Client: The target is the WxL domain-containing protein from Brochothrix thermosphacta: MDLAPNFHFGEFTVGTGVHTASNTRLNSNLQVTDGRGTLAGWTVSVSKTAFTNSGHTLPATFTLTSAEVKNGTNVTAALAGDIKTAVTVDTASQPVFAANADEGGGTYFKNFDGNKATLTFNTDTAKVGEYQSTLTWTLTSATVEGAR

The starting minibinder is: RRRLRLLFPATLSPDGLLTLSFLPPLPLLRLPPDRDGSTPVTRTIFIRATKSEDSDGRAVFTFTFRFVFVDDDGDEAELEAEARVRR

A model of the two together, with the target as the first chain:
């Protein structure tokens, strides 16, 4: 996979230390930009498939824990529709970031800095080979009747 | 194109439980002004976890993340990042 020349992206080795990629937009922010002008609200949901290797499953736990929401100028901002502060990601789609009607226009961030997004699995029970999982993020909006 | 090595915090217990605390590929999602709003916006991240053995017979786990993000010019781009853990 080729990357655009304007970006610097990471390879990492886990278990030795922590580094932050320079010149990357990788951060712990889940971002929504609602430019529709309708204020119809929105929901971000997340799901993942099991880690599988030719029919064999590696149990893994992916958790997202945050109540920190900021607006587009990076100021703490509340969204009344954003009530989920902890999610264990599994195969069922679950809301993790949301705005009700009459809020959430423009840009909002949900921040997961400080180890608020973790993946845990048991390395001793894994078989040699490759396990694959797909993480899917879905932004859904309400259909606005009479959107003008 | 440049590659940087990122080392995310990890804890490997004596029981072989590996916990990765990382900057997951968290998406940037948009509802633009001219979108009708009836179609969901979806972003997909592919995660691969590979177990192998090094020359000393120690287990090595390699994680590869492949995801799409929006660059500084507003264009979509893909990132592949790799992490390796040695038991």
């Amino acid at each position: 996979m080729d990357l655009a020349p304007n970006f610097h992206f990471g390879e990492f080795t886990v278990g030795t230390g922590v580094h932050t990629a320079s010149n990357t937009r990788l951060n712990s922010n889940l971002q929504v930009t609602d430019g529709r002008g309708t204020l119809a609200g929105w929901t971000v949901s997340v799901s993942k498939t099991a880690f599988t290797n030719s029919g064999h499953t590696l149990p893994a736990t992916f958790t997202l824990t945050s109540a920190e929401v900021k607006n587009g100028t990076n100021v703490t901002a509340a969204l009344a529709g954003d009530i989920k502060t902890a999610v264990t990601v599994d195969t069922a789609s679950q809301p993790v970031f949301a705005a009700n009607a009459d809020e959430g226009g423009g840009t909002y961030f949900k921040n997961f800095d400080g180890n608020k997004a973790t993946l845990t699995f048991n390395t001793d029970t894994a078989k040699v080979g490759e396990y694959q999982s797909t993480l899917t993020w879905t932004l859904t909006s309400a259909t606005v009747e009479g959107a003008r | 194109r440049r590659r940087l090595r990122l080392l995310f915090p990890a804890t490997l217990s004596p029981d072989g439980l590996l916990t990765l605390s990382f900057l997951p590929p968290l998406p940037l999602l948009r509802l633009p002004p001219d979108r009708d709003g009836s179609t969901p916006v979806t972003r997909t991240i592919f995660i691969r976890a590979t177990k192998s053995e090094d020359s000393d017979g120690r287990a090595v786990f390699t994680f590869t993340f492949r995801f799409v993000f929006v660059d500084d010019d507003g264009d979509e781009a893909e990132l592949e990042a790799e992490a390796r853990v040695r038991r």

Consultant: All structures and outcomes here are computed predictions and may not reflect real binding.

Client: Take A to K at position 49, a binder strand residue touching the target's F51 and pairing with Y131. Is binding better or worse?

Consultant: Better, by prediction, so this mutant becomes the parent. K49 hydrogen-bonds to the backbone of the target's T123 and A126, lies against A126, K127 and V128, and pairs with G129. The binder strand slides two residues along its partner, probably letting lysine's long chain and amine fill the role binder K51 had.

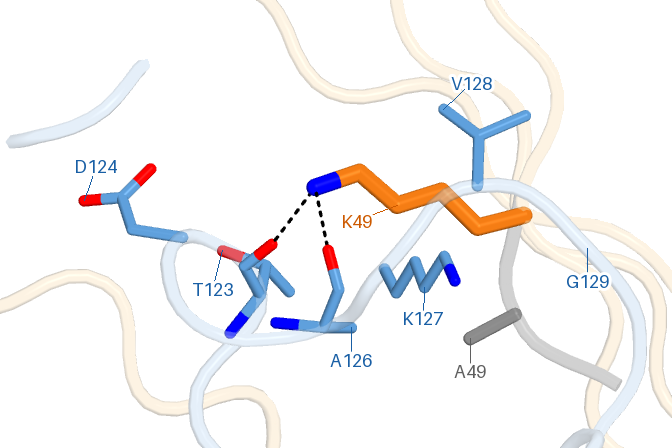
Overlay of A to K at position 49 near target T123 and A126 to G129, with the old side chain gray, the new orange and target residues blue. Only one of the repeated predictions is pictured each time, with dashes for its possible hydrogen bonds; only those that persist from model to model count as bonds in the text.

Client: Next come G to H at position 16 and L to H at position 18. The glycine hydrogen-bonds to target T123; the leucine covers F121 and T123. Which binds more tightly, mutant or parent?

Consultant: The parent, in the prediction. H16 loses the glycine's hydrogen bonds, while H18 keeps its backbone pairing and hydrogen-bonds to T123 but stops packing against F121. Crowding at 16 or polarity at 18 could be responsible.

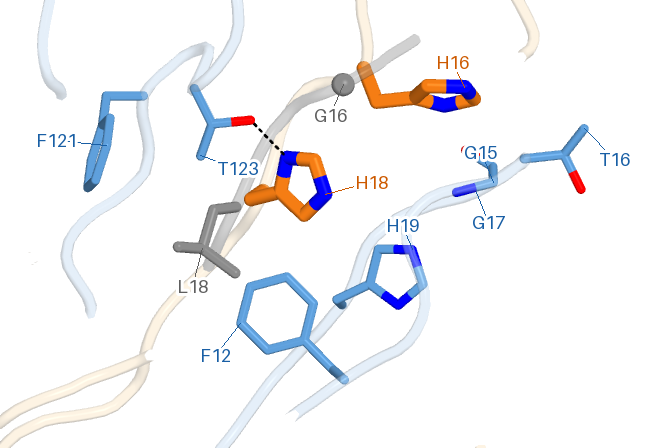
G to H at position 16 and L to H at position 18, near target F121 and T123.

Client: Consider L to I at position 26 and E to K at position 78. The leucine nestles among target S28, N29, L30, F112 and W137; the glutamate grazes A4. Should this bind worse?

Consultant: Yes, far worse is predicted, with no reliable placement on the target. Isoleucine's earlier branching may fit that pocket poorly, though the charge reversal could also matter.

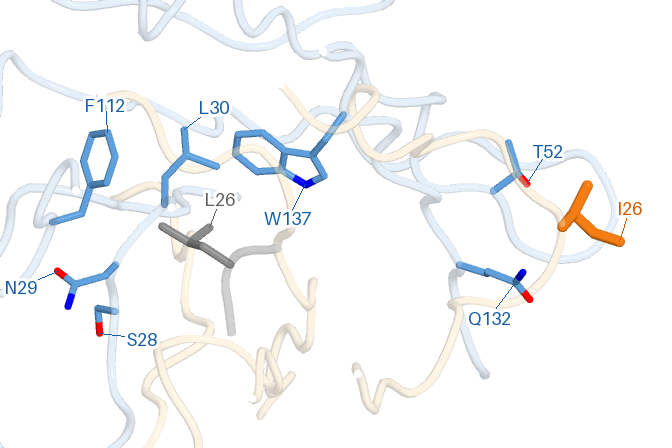
Overlay of L to I at position 26 near target L30, F112 and W137.

Client: Would L to V at position 7, L to F at 26, R to F at 66 and R to K at 86 hurt? Besides the pocket leucine, these replace a light contact with target S22 and T24, and salt bridges to E130 and E11.

Consultant: Yes, they are predicted to hurt badly, leaving no dependable complex. An oversized ring at 26 or the loss of charge at 66 are plausible causes, neither tested alone.

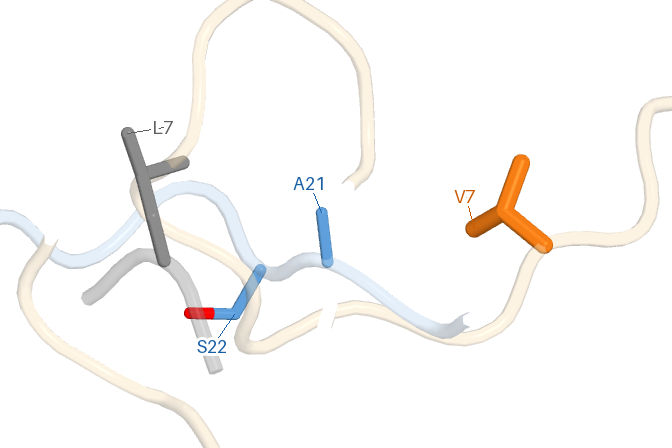
Overlay of L to V at position 7 near target A21 and S22.

Client: Do L to F at position 7, K to S at 49, E to S at 53 and V to R at 85 reduce the hold? The lysine anchors beside target A126, positions 7 and 85 make glancing contacts, and 53 has no steady partner.

Consultant: Yes, the predicted hold drops sharply and the pose is uncertain. Serine probably cannot reach the lysine's partners, but the other changes may contribute.

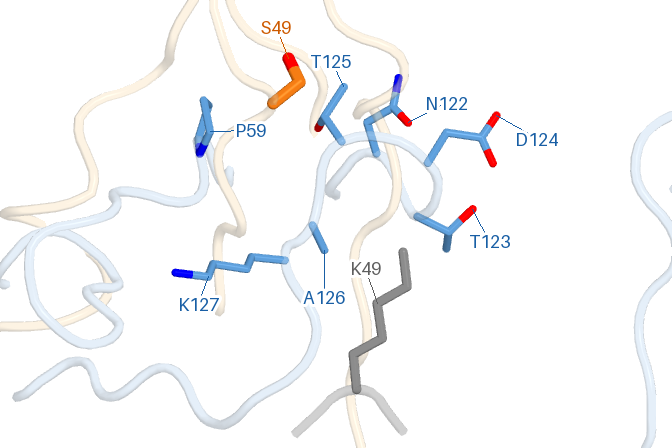
Overlay of K to S at position 49 near target T123, A126 and K127.

Client: Suppose we swap in L to I at position 29, P to L at 40, F to A at 65 and R to Y at 84. In that order, the old residues touch target V44 and L139, brush W137, cover F9 and F121, and salt-bridge to E11. Does the hold differ?

Consultant: Yes, it is predicted to lose much of its hold, with no convincing pose. Removing both an aromatic contact and a salt bridge may be too costly.

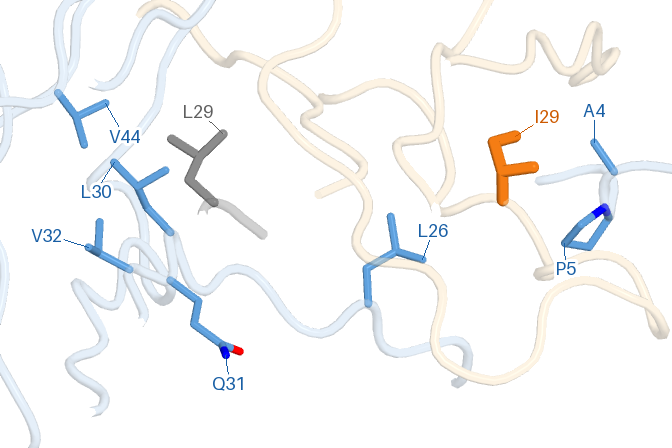
Overlay of L to I at position 29 near target V32 and V44.

Client: Tell me whether L to F at position 79, which rests on the target's L26, is better or worse.

Consultant: Neither; predicted binding is about equal, and the parent stays. Phenylalanine meets the same target leucine, so its extra bulk apparently adds little.

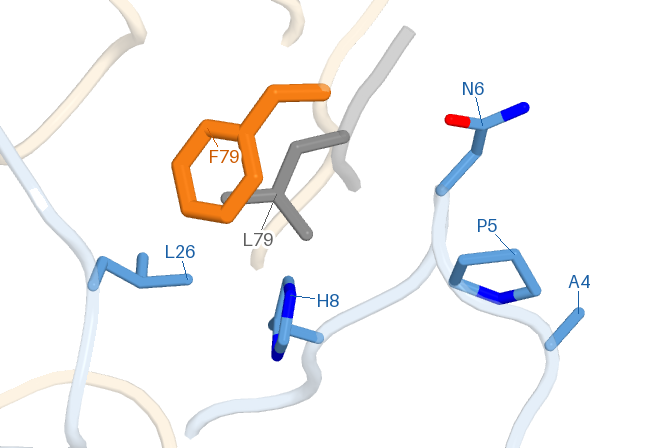
L to F at position 79 beside target L26.

Client: Compare the parent with L to F at position 29 plus V to I at position 41. The leucine touches target V44 and L139; the valine pairs with W137. Which binds more tightly?

Consultant: The mutant is predicted to, and it becomes the parent. F29 keeps its backbone bonds to target Q31 and T33 and adds packing against V32 and W137, while I41 pairs as before. The ring probably fills this hydrophobic patch more fully, though the two changes are not separated.

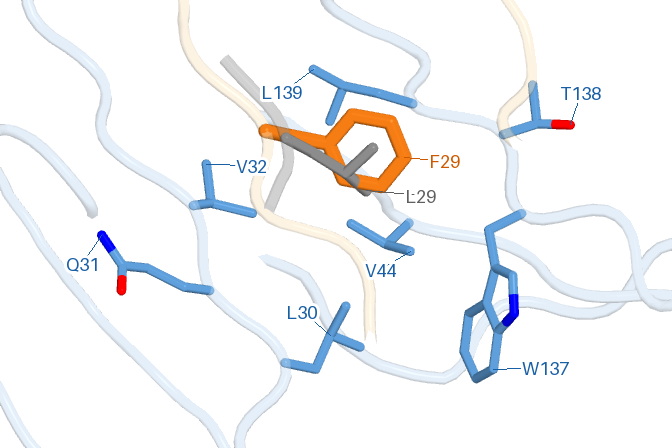
L to F at position 29 among target V32, V44, W137 and L139.

Client: Should L to I at position 4, L to F at 7, I to T at 41 and R to I at 43 bind worse? Position 4 skims target P5, F7 and L26, position 7 touches R25, and the others pair with W137 and L135.

Consultant: Yes, far worse in the prediction, which finds no trustworthy arrangement. The contacts do not explain it, since backbone pairing could in principle survive these changes.

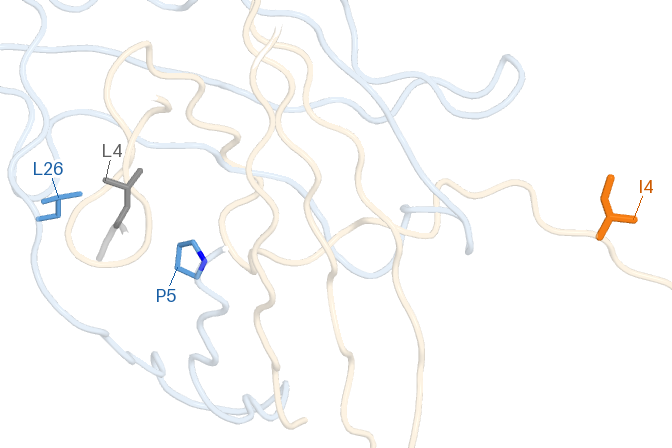
Overlay of L to I at position 4 near target P5 and L26.

Client: Would R to M at position 5 and L to S at position 12 hurt? The arginine just reaches target L26; the leucine packs against F12 and V14 and pairs with H19.

Consultant: Yes, they are predicted to hurt. M5 gains contact with target F7, but S12 trades the leucine's contacts for hydrogen bonds to the T13 and G15 backbone. Those may not repay the lost hydrophobic packing.

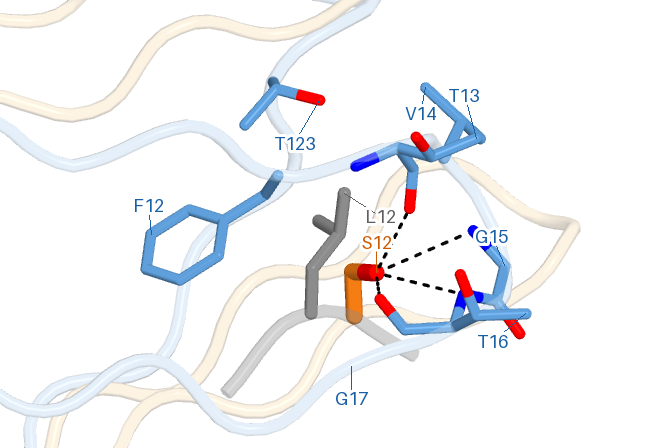
L to S at position 12 near target F12, T13, V14 and G15.

Client: Do P to R at position 14 and F to Y at position 63 reduce the hold? The proline lies along target G15 to G17, the phenylalanine against F121 and T123.

Consultant: Yes, the predicted hold is greatly reduced, with no settled pose. A buried hydroxyl at 63 or a loop loosened by losing proline could each explain it.

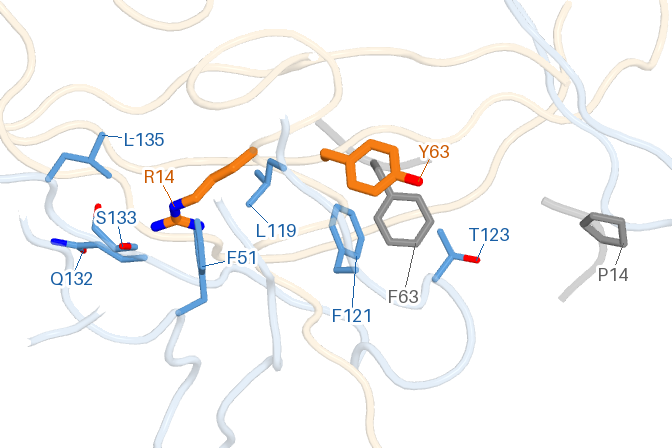
Overlay of P to R at position 14 and F to Y at position 63, with target F51, L119 and F121.

Client: If we swap in V to I at position 85, which only grazes target F12, V14 and T123, does the hold differ?

Consultant: Not really; it is predicted to stay about the same, so valine remains. Isoleucine sits more snugly against F12 and T123, but contacts gained and lost elsewhere may cancel that out.

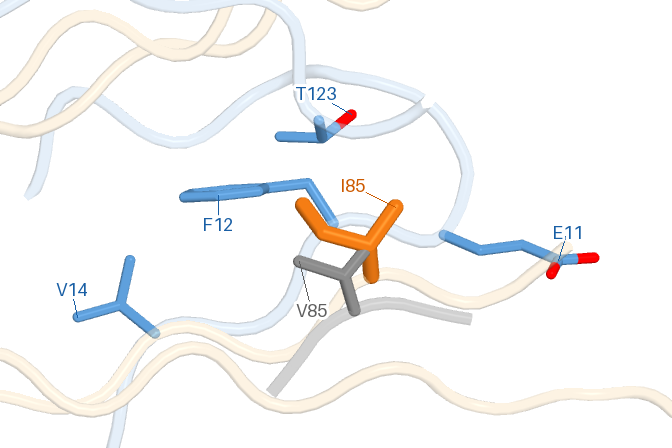
V to I at position 85 near target F12, V14 and T123.

Client: Now take R to F at position 5, L to F at 12, F to N at 29 and R to N at 48. The old residues respectively brush target L26, touch F12 and V14, fill the V44 and W137 patch, and salt-bridge to E130. Better or worse?

Consultant: Far worse, by prediction, and the binder cannot be placed with confidence. Polar asparagine in the greasy patch at 29 is one suspect, the lost salt bridge another.

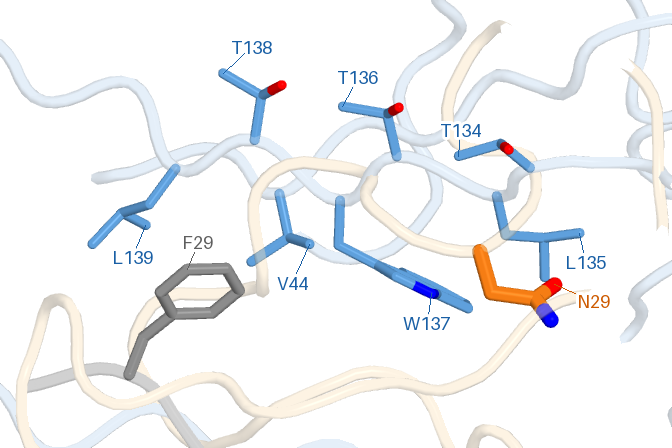
Overlay of F to N at position 29 near target V44, W137 and L139.

Client: Compare the parent with P to G at position 27, L to G at 28, K to Y at 49 and E to K at 82. Positions 27 and 28 meet target L30, Q31 and W137, 49 anchors beside A126, and 82 pairs with F7 and F9. Which binds more tightly?

Consultant: The parent is expected to. In a shifted pose, the glycines and K82 make little contact. Y49 packs among target F51, L58, F121, A126 and Y131 but lacks the lysine's bonds to T123 and A126. Flexible glycines may loosen the strand pairing, so tyrosine's own effect is unclear.

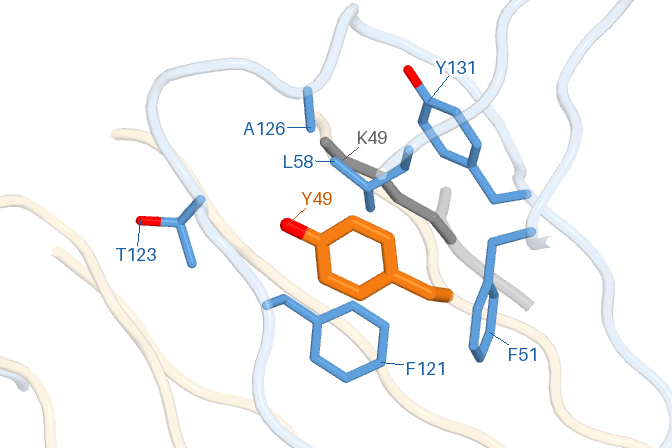
Overlay of K to Y at position 49 among target F51, L58, F121 and Y131.

Client: Should L to M at position 31 bind worse? The leucine pairs with target T33 and G35 and touches D34, R36, W42, L139 and S141.

Consultant: No, about the same is predicted, and leucine stays. Methionine keeps T33, D34, R36 and L139 while losing the rest, suggesting some tolerance for a similar hydrophobic chain.

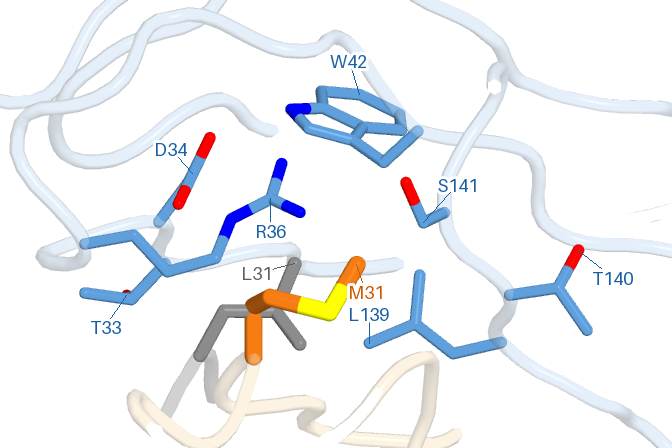
L to M at position 31 near target D34, R36 and L139.

Client: Would L to P at position 7, P to N at 9, T to H at 19 and L to W at 23 hurt? The old residues respectively touch target R25, skim F9, A21 and S22, hydrogen-bond to T120, and pack against F62, F112 and A117.

Consultant: No, they are predicted to help, and all are kept. The pose shifts: P7 meets target L26, N9 brushes N6, H19 both bonds to and packs against T120, and W23 lies on D113 and G114. Binder F22 and P24 also gain contact with target A117. This reseating may explain the gain, but no single change can be credited.

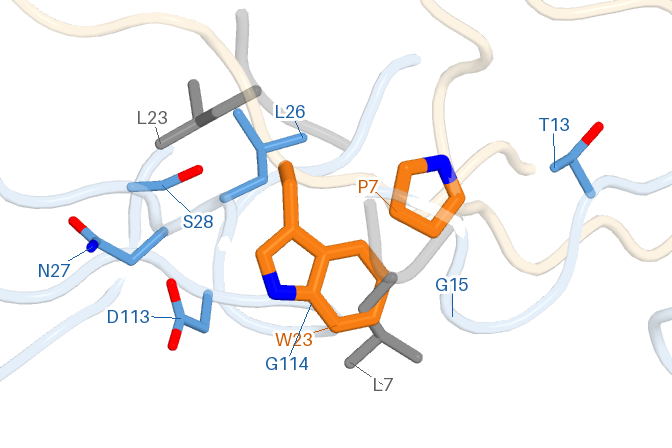
Overlay of L to W at position 23 and L to P at position 7, near target L26, D113 and G114.

Client: Which design is best overall, and what does this target want?

Consultant: That last mutant, predicted to bind far better than the start, carries P7, N9, H19, W23, F29, I41 and K49: RRRLRLPFNATLSPDGLLHLSFWPPLPLFRLPPDRDGSTPITRTIFIRKTKSEDSDGRAVFTFTFRFVFVDDDGDEAELEAEARVRR

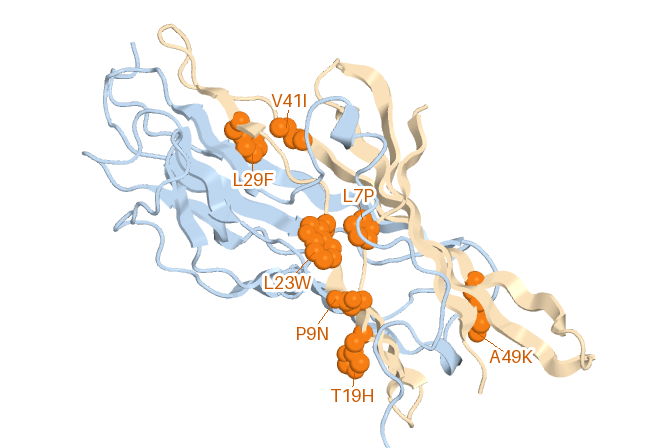
The final complex, with the target pale blue, the binder pale orange and side chains that differ from the start as orange spheres.

Consultant: The predictions favor binder strands pairing with three target stretches: Q31 to G35, A117 to T123, and G129 to W137. Hydrophobic side chains support them, with binder L26 against target F112 and W137, F29 against V44 and L139, and L18, F63 and F65 around F121. Lysine at 49, the only gain from a single change, reaches the target backbone at T123 and A126. Binder R66, R84 and R87 complement target E130, E11 and D124.

The tested hydrophobic swaps at 31, 79 and 85 make little predicted difference. Judging only from combined changes, the predictions favor keeping G16, L26 and P27, avoiding polar replacements at 12, 18, 29 and 63, and not shortening K49 or F65.